The target is a bacterial DUF1653 domain-containing protein, possibly a single domain of it. Its binding site spans several strands and neighbouring loops, mixing aromatic and charged side chains.

Target sequence: MNKDLTTTPSITSGRYRHYKGSDYEVFGLVRHSETEEWLVHYRTLYGDFSHWVRPYAMFTEEVVIDGVAQPRFALINDEAVIINDQ

The binder is a nanobody, numbered sequentially rather than by an antibody scheme.

Starting sequence: QVQLVESGGGLVQPGGSLRLSCAASGFTFSSYAMNWVRQPPGKGLEWVSGIYHDSSLKTYADSVEGRFTIIRDNDKKMVYLQMTSLKTEDTAVYYCARYKPSPEGGTIAHEGQGTQVTVSS

This is the structural model for those sequences.
């Protein structure tokens, strides 16, 4: 029986911008030991710099703001390279 | 009681430099990340920069990246903002602040009176 190569979700690690303007660092995915749900591990890049997890689907979903669909968390493109001295 | 006292503001020409200071008391300073936020004339609060409790992570708003440097001294309970290449749009009251944790943002609660920075020819 062949395994489906798409059964494990993926996420690009790096800097993301929430649709409200705040930035986060995404480290990757972790799995909830009891529910087996895939969770995105991320950290605020402001405020208290706290670490959080969020269900993969909720992290990667689109939101509708004033009739416009956009990513809840958008990967900052190649101009958003993490500064080395941080 | 918690106190955050900002100082070091003033009038400066575009391209100039200033160093802001924030003296903290009334809480375990070394356990808190600290932030600078600013309020331009007639506008709301704007996050400028943050620093983790041990200085291992420093972050900046796009508008100040490369021009401002945040520094902390846990022994003296001080946080600083070294500003260079100042622009007129940097004119604001600057506050140091702590942040309430939140998974999608936080509530900034500045406790000090702030320090005025005016960048004008």
């Amino acid at each position: 029986m062949n395994k489906d190569l798409t059964t494990t979700p993926s996420i690009t690690s790096g800097r993301y911008r929430h649709y409200k303007g705040s930035d986060y660092e995404v480290f990757g995915l972790v799995r909830h030991s009891e529910t087996e749900e895939w969770l995105v591990h991320y950290r605020t890049l402001y405020g208290d710099f706290s670490h959080w997890v969020r269900p993969y689907a909720m992290f990667t979903e689109e939101v509708v703001i004033d009739g416009v669909a956009q990513p809840r968390f958008a990967l900052i493109n190649d101009e958003a390279v993490i500064i080395n001295d941080q | 009681q918690v106190q955050l006292v900002e100082s070091g503001g003033g009038l400066v020409q575009p391209g100039g430099s200033l160093r802001l200071s924030c003296a903290a008391s009334g809480f375990t300073f070394s356990s808190y990340a600290m932030n600078w936020v600013r309020q331009p004339p007639g506008k709301g609060l704007e996050w400028v920069s943050g620093i983790y409790h041990d200085s291992s992570l420093k972050t900046y708003a796009d508008s100040v990246e490369g021009r401002f440097t945040i520094i902390r001294d846990n022994d003296k309970k001080m946080v600083y903002l070294q500003m260079t290449s100042l622009k007129t749009e940097d004119t604001a009251v600057y506050y140091c602040a702590r942040y309430k944790p939140s998974p999608e943002g936080g509530t900034i609660a500045h406790e000090g009176q702030g320090t005025q920075v005016t960048v004008s020819s």

All structures and outcomes here are computed predictions, with nothing measured in a laboratory.

At the start, binder A33, Y52, L57 and T59 gather around target F49, while binder N35, W47 and Y99 meet Y46 or G47 in the same target loop. Binder residues 103 to 105, in the CDR3 loop, reach the strands, and binder D62 pairs with target R17. Each round changes the reference, meaning the best binder so far.

## Round 1

What does Y52G + P103D do to the starting design?

Prediction: It ranks far lower. In the reference, binder Y52 rests against target F49, while binder P103 lies on target W52 and hydrogen-bonds through its backbone to target Y42. The variant has no reliable pose, but giving up nonpolar surface beside these rings is a plausible cost.

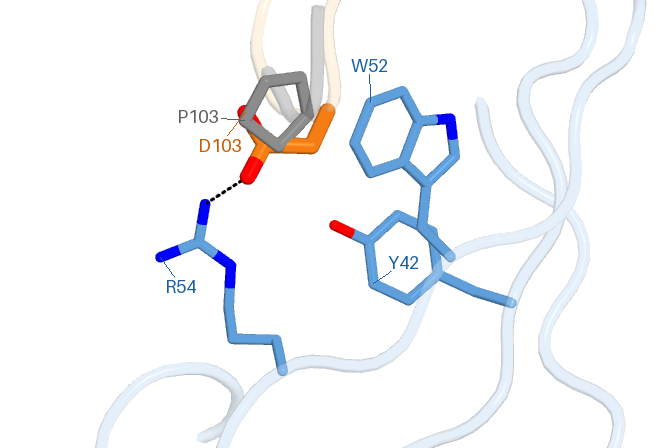
P103D near target Y42, W52 and R54, with the old side chain gray, the new one orange and the target blue. Throughout, dashed lines are the polar contacts of just the one model drawn; only those that persist from model to model count as bonds in the text.

## Round 2

How does Y52M + P103W fare at the same positions?

Prediction: It ranks about the same, and the reference stays. Methionine keeps the contact with target F49, but tryptophan finds no steady partner. The pose shifts, and binder E104 loses its hold on target H18 and its packing against R54. The contacts do not explain why these losses are tolerated.

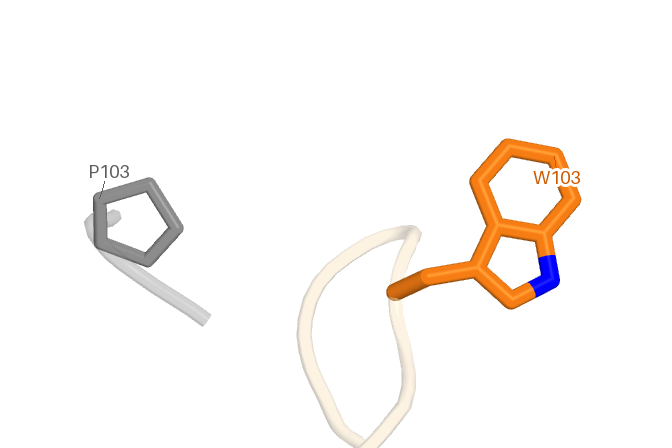
P103W, with the old binder laid onto the new pose and no target residue near enough to draw.

## Round 3

What follows from A33I + K58I?

Prediction: The pair is expected to reduce affinity. Binder A33 sits against target D48 and F49, whereas binder K58 has no steady contact. Branched isoleucine may crowd the target loop, though the variant's placement is uncertain.

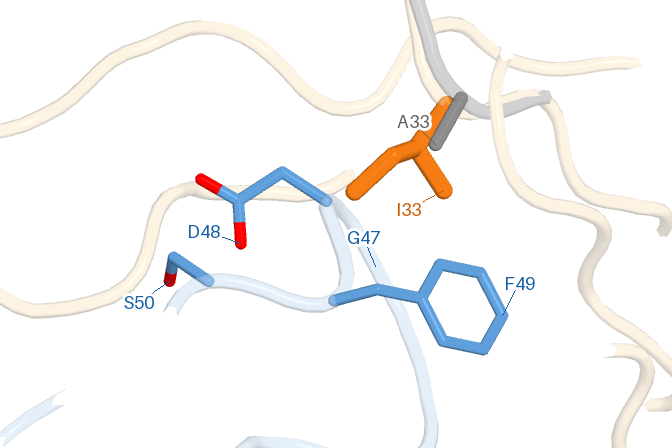
A33I, laid onto the earlier pose, beside target G47, D48, F49 and S50.

## Round 4

Where does N35Q + K58T + P101T rank?

Prediction: Far lower than the reference. Binder N35 hydrogen-bonds to the backbone of target G47, binder P101 grazes target D48 and W52, and binder K58 lacks a partner. Glutamine's extra length could misplace the amide, but no dependable pose confirms this.

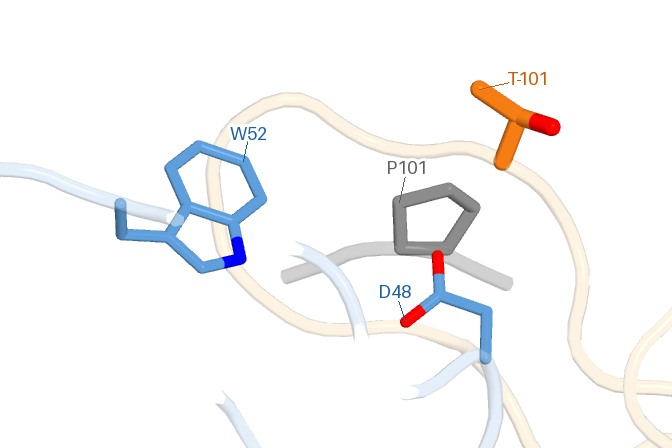
P101T, laid onto the earlier pose, near target D48 and W52.

## Round 5

What is the effect of T59L + G105L?

Prediction: The variant ranks lower. Binder T59 hydrogen-bonds to the backbone of target L45, which a leucine side chain cannot do. Binder G105 offers its own backbone to target Y24 and Y46, a fit that bulk might disturb. The new contacts cannot be established.

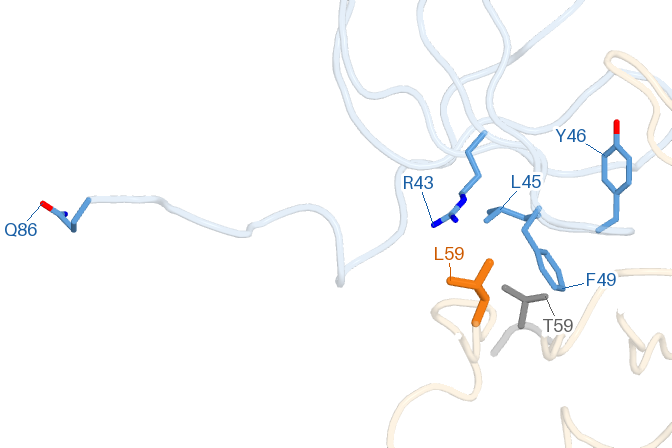
T59L among target R43, L45, Y46 and F49.

## Round 6

How does the design respond to P103D + E104D?

Prediction: These changes are expected to reduce affinity. Binder E104 hydrogen-bonds to target H18 and forms salt bridges with target R54 and R72. Aspartate keeps the charge but may lack the reach, while P103D swaps the ring lying on target W52 for a charge. No trustworthy pose separates these possibilities.

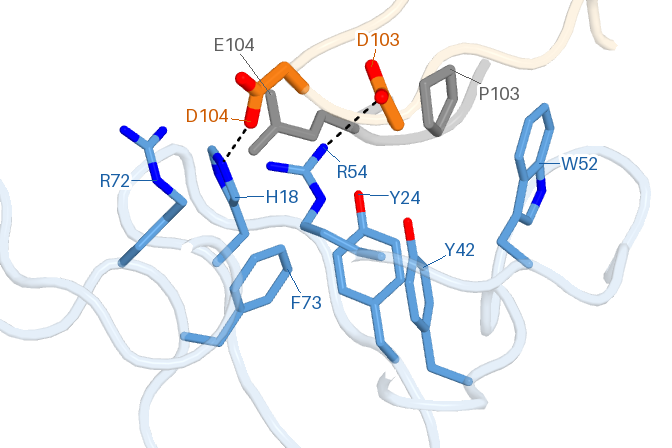
E104D and P103D with target H18, Y42, W52, R54 and R72.

## Round 7

What happens with N35D + P101L?

Prediction: The design ranks far lower. Aspartate lacks the hydrogen-bond donor of binder N35, the partner of target G47, and leucine adds bulk where binder P101 skims target D48 and W52. Either could upset the fit, although the variant cannot be placed with confidence.

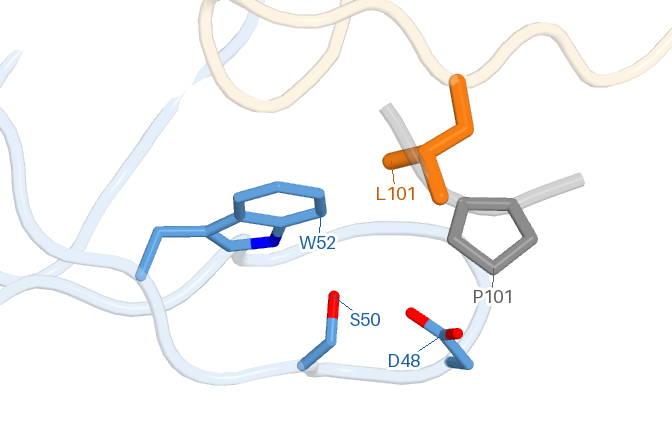
P101L beside target D48, S50 and W52.

## Round 8

How does I51Y + S102F compare with the reference?

Prediction: It ranks lower. Binder I51 only brushes target F49, as binder S102 does target T44, Y46 and W52. The new pose is unresolved, but light contact need not mean there is room for an aromatic ring.

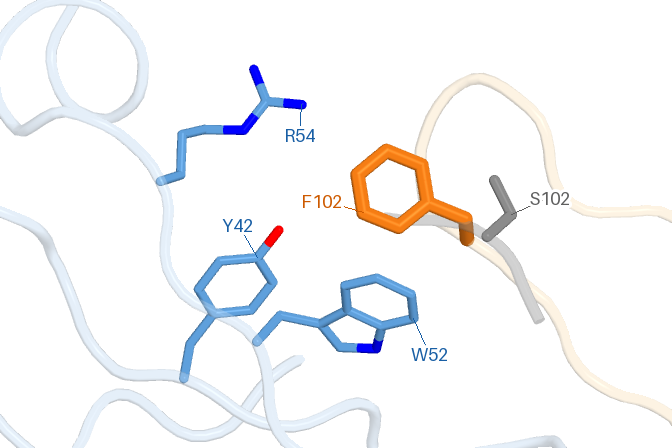
S102F near target Y42, W52 and R54.

## Round 9

What comes of A33R + G105W?

Prediction: The pair is expected to reduce affinity sharply. Binder A33 lies against target D48 and F49, and binder G105 bonds to target Y24 and Y46. Much larger side chains may block such close approaches, though there is no firm pose to inspect.

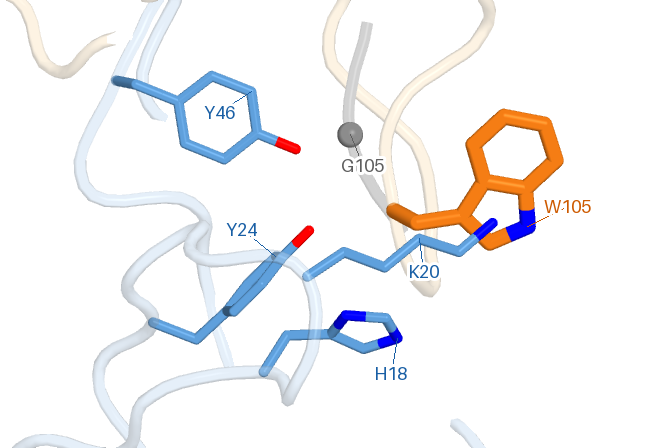
G105W with target H18, K20, Y24 and Y46.

## Round 10

Where does T59N + E104T + G106E land?

Prediction: It ranks far lower. E104T removes the charge paired with target R54 and R72, and T59N alters a partner of target L45 and F49. Glutamate at binder position 106, where glycine just grazes target Y46, apparently does not compensate. The variant's contacts remain uncertain.

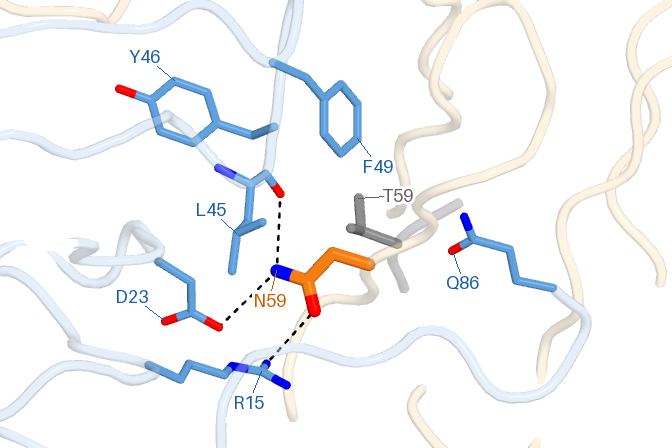
T59N near target D23, L45, Y46 and F49.

## Round 11

What does G50E + T59I + G105P do?

Prediction: The rank is essentially unchanged, so the reference stays. In a shifted pose, binder P105 lies against target H18, K20 and S22, replacing glycine's bonds to Y24 and Y46. Binder I59 loses threonine's contacts, and binder position 50 brushes target Y46 instead of F49. Binder N35 releases target G47 as binder Y32 and A33 engage it, so gains may offset losses.

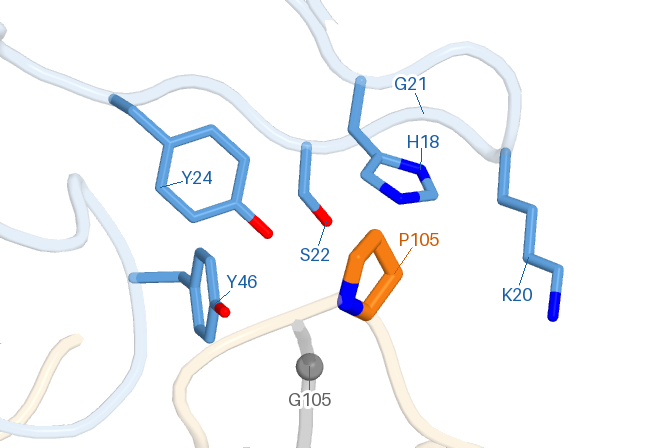
G105P beside target H18, K20, S22, Y24 and Y46.

## Round 12

How does Y52A + S102R fare?

Prediction: It is expected to reduce affinity. Alanine offers target F49 less surface than tyrosine, and arginine puts a long, charged chain where serine skims target T44, Y46 and W52. Without a reliable pose, either remains a possible cause.

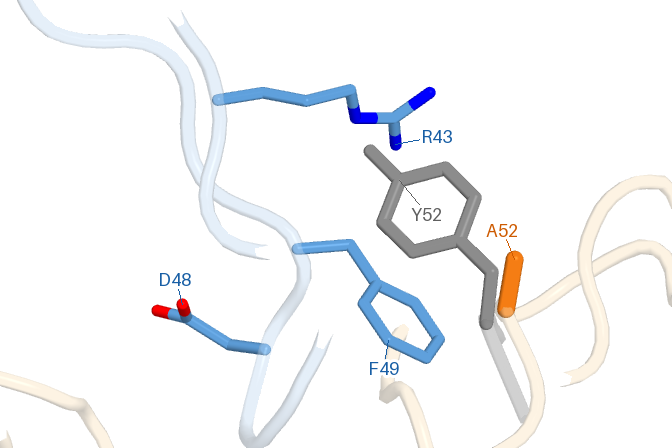
Y52A near target R43, D48 and F49.

## Round 13

What results from G50W + L57Y?

Prediction: This variant ranks lower. Binder L57 rests on target F49, which binder G50 scarcely reaches. The added rings could overfill the space around it, though their arrangement is unresolved.

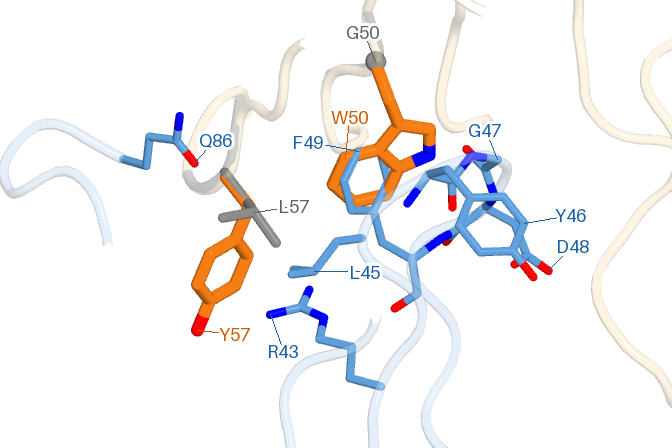
L57Y and G50W, laid onto the earlier pose, around target L45, Y46 and F49.

## Round 14

What is the effect of S31D + P101S + S102G?

Prediction: The design ranks far higher and becomes the reference. Where proline made only glancing contact, binder S101 nestles against target T44 and Y46 and hydrogen-bonds to T44, D48 and the backbone of Y46 and D48. Binder Y99 gains a backbone-to-backbone bond with target D48 but stops packing against Y46, and binder E104 loses its packing against target R54.

Binder G102 touches the target only lightly, and position 31 has no steady contact before or after. Replacing proline frees a backbone NH and may let CDR3 settle against the target loop, but no change is tested alone.

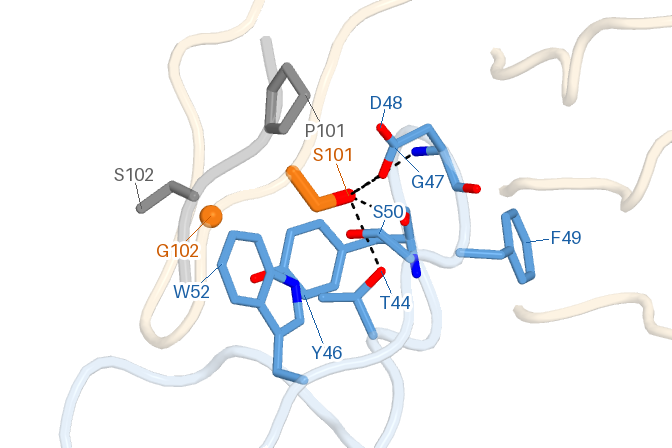
P101S and S102G beside target T44, Y46, D48 and W52.

## Round 15

How does S101M + P103N compare with this reference?

Prediction: It ranks far lower. Binder M101 still leans on target Y46 but loses serine's hydrogen bonds. Binder N103 stays against target W52, its backbone bond moving from target Y42 to Y24. The bonds from binder Y99 to target D48 and from binder E104 to target H18 also vanish, suggesting a disturbance along CDR3.

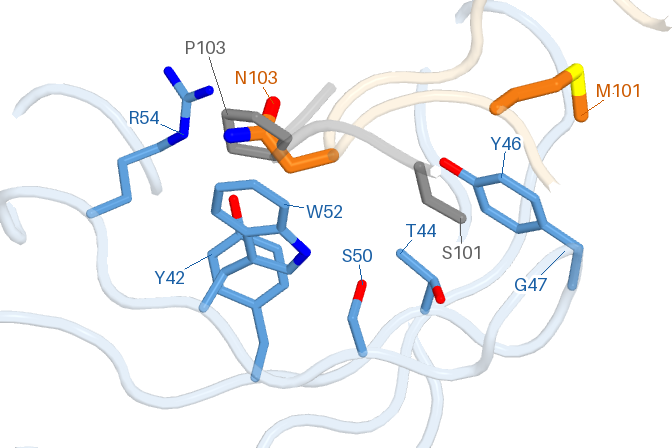
S101M and P103N with target Y42, T44, Y46 and W52.

## Round 16

What follows from I51L + Y52L + G105R?

Prediction: The combination is expected to reduce affinity. The leucines meet target F49 much as their predecessors do. Binder R105, however, only grazes target K20, Y24 and Y46, without glycine's backbone bonds. That loss may outweigh binder E104's new backbone bond to target Y24 and renewed packing against R54.

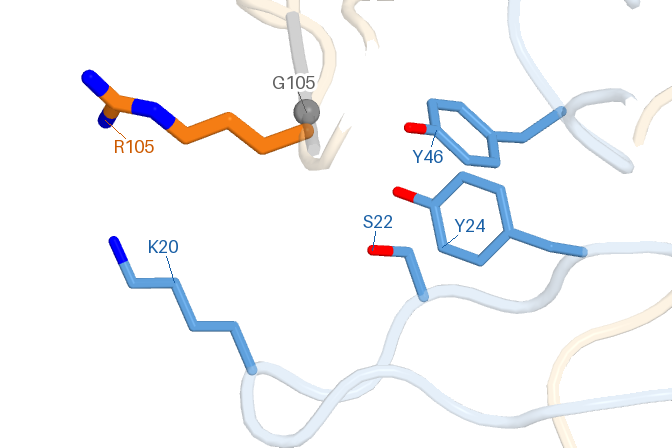
G105R near target K20, S22, Y24 and Y46.

## Round 17

Where does Y52I + S101G rank?

Prediction: Higher, making it the new reference. Binder I52 takes over tyrosine's contact with target F49. Binder G101 keeps only the backbone bond to target D48, but binder G102 now bonds through its backbone to target Y24 and Y46. Adjacent glycines may let the main chain fit well enough to repay the lost hydroxyl, although isoleucine could also contribute.

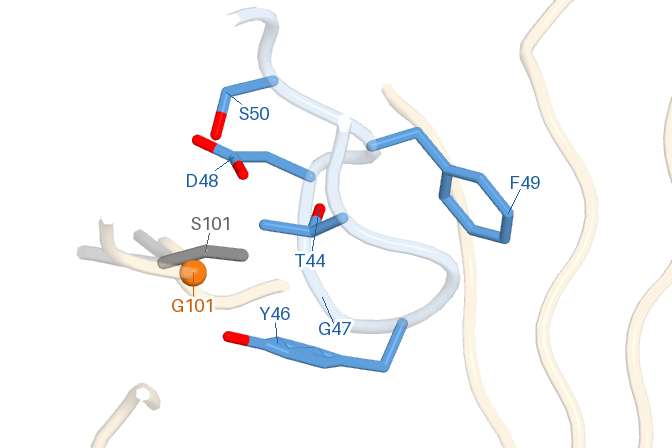
S101G beside target T44, Y46, G47 and D48.

## Round 18

What happens with I52V + Y99R?

Prediction: The pair is expected to reduce affinity greatly. Binder V52 still meets target F49, and binder R99 keeps tyrosine's contacts with target G47 and D48 while adding Y46. The contacts do not account for the drop.

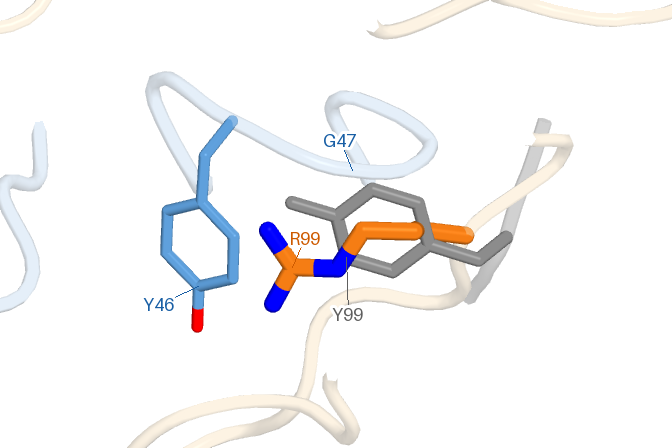
Y99R next to target Y46 and G47.

## Round 19

How does the design respond to G102A + P103M?

Prediction: It ranks far lower. Binder A102 loses glycine's backbone bonds to target Y24 and Y46. Binder M103 remains on target W52 without proline's bond to Y42, and binder G105 loses its bond to target Y46. This bonding pattern probably depends on a backbone shape that glycine and proline favor.

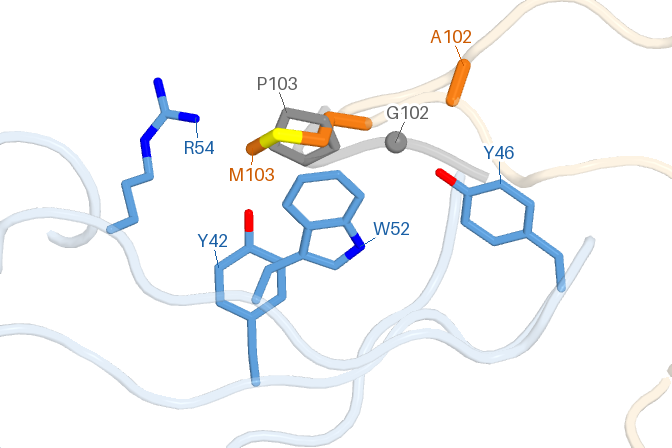
G102A and P103M with target Y42, Y46, W52 and R54.

## The resulting design

The best design carries S31D + Y52I + P101G + S102G, from rounds 14 and 17. It ranks far higher than the start, and its interface is predicted with confidence.

Final sequence: QVQLVESGGGLVQPGGSLRLSCAASGFTFSDYAMNWVRQPPGKGLEWVSGIIHDSSLKTYADSVEGRFTIIRDNDKKMVYLQMTSLKTEDTAVYYCARYKGGPEGGTIAHEGQGTQVTVSS

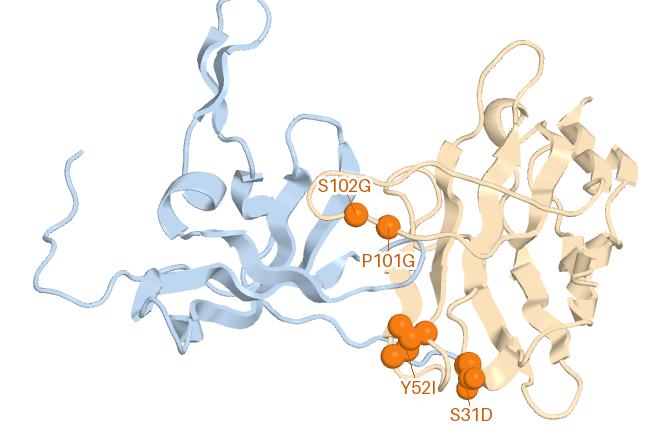
The final complex, with the target pale blue, the binder pale orange and side chains that differ from the start as orange spheres.

The predictions favor a CDR3 that presents its backbone to the target. Binder Y99 and G101 bond this way to target D48, binder G102 and G105 to target Y24 and Y46, and binder P103 to target Y42 while resting on W52. Glycine or serine suits binder position 101, glycine suits 102 and 105, and proline suits 103. Glutamate at 104 supplies the reach and charge for target H18, R54 and R72.

Around target F49, they favor a small residue at binder position 33 and medium nonpolar ones, isoleucine and leucine, at 52 and 57. Binder N35 and T59 provide short polar side chains for the target loop's backbone, binder W47 covers target Y46, and binder D62 pairs with target R17.

Most changes are judged only in combination, so the cautions are inferences. The predictions lean against bulk at binder positions 33, 101, 102 and 105, very small residues at 52, aspartate at 103, arginine at 99, and replacing N35 or E104.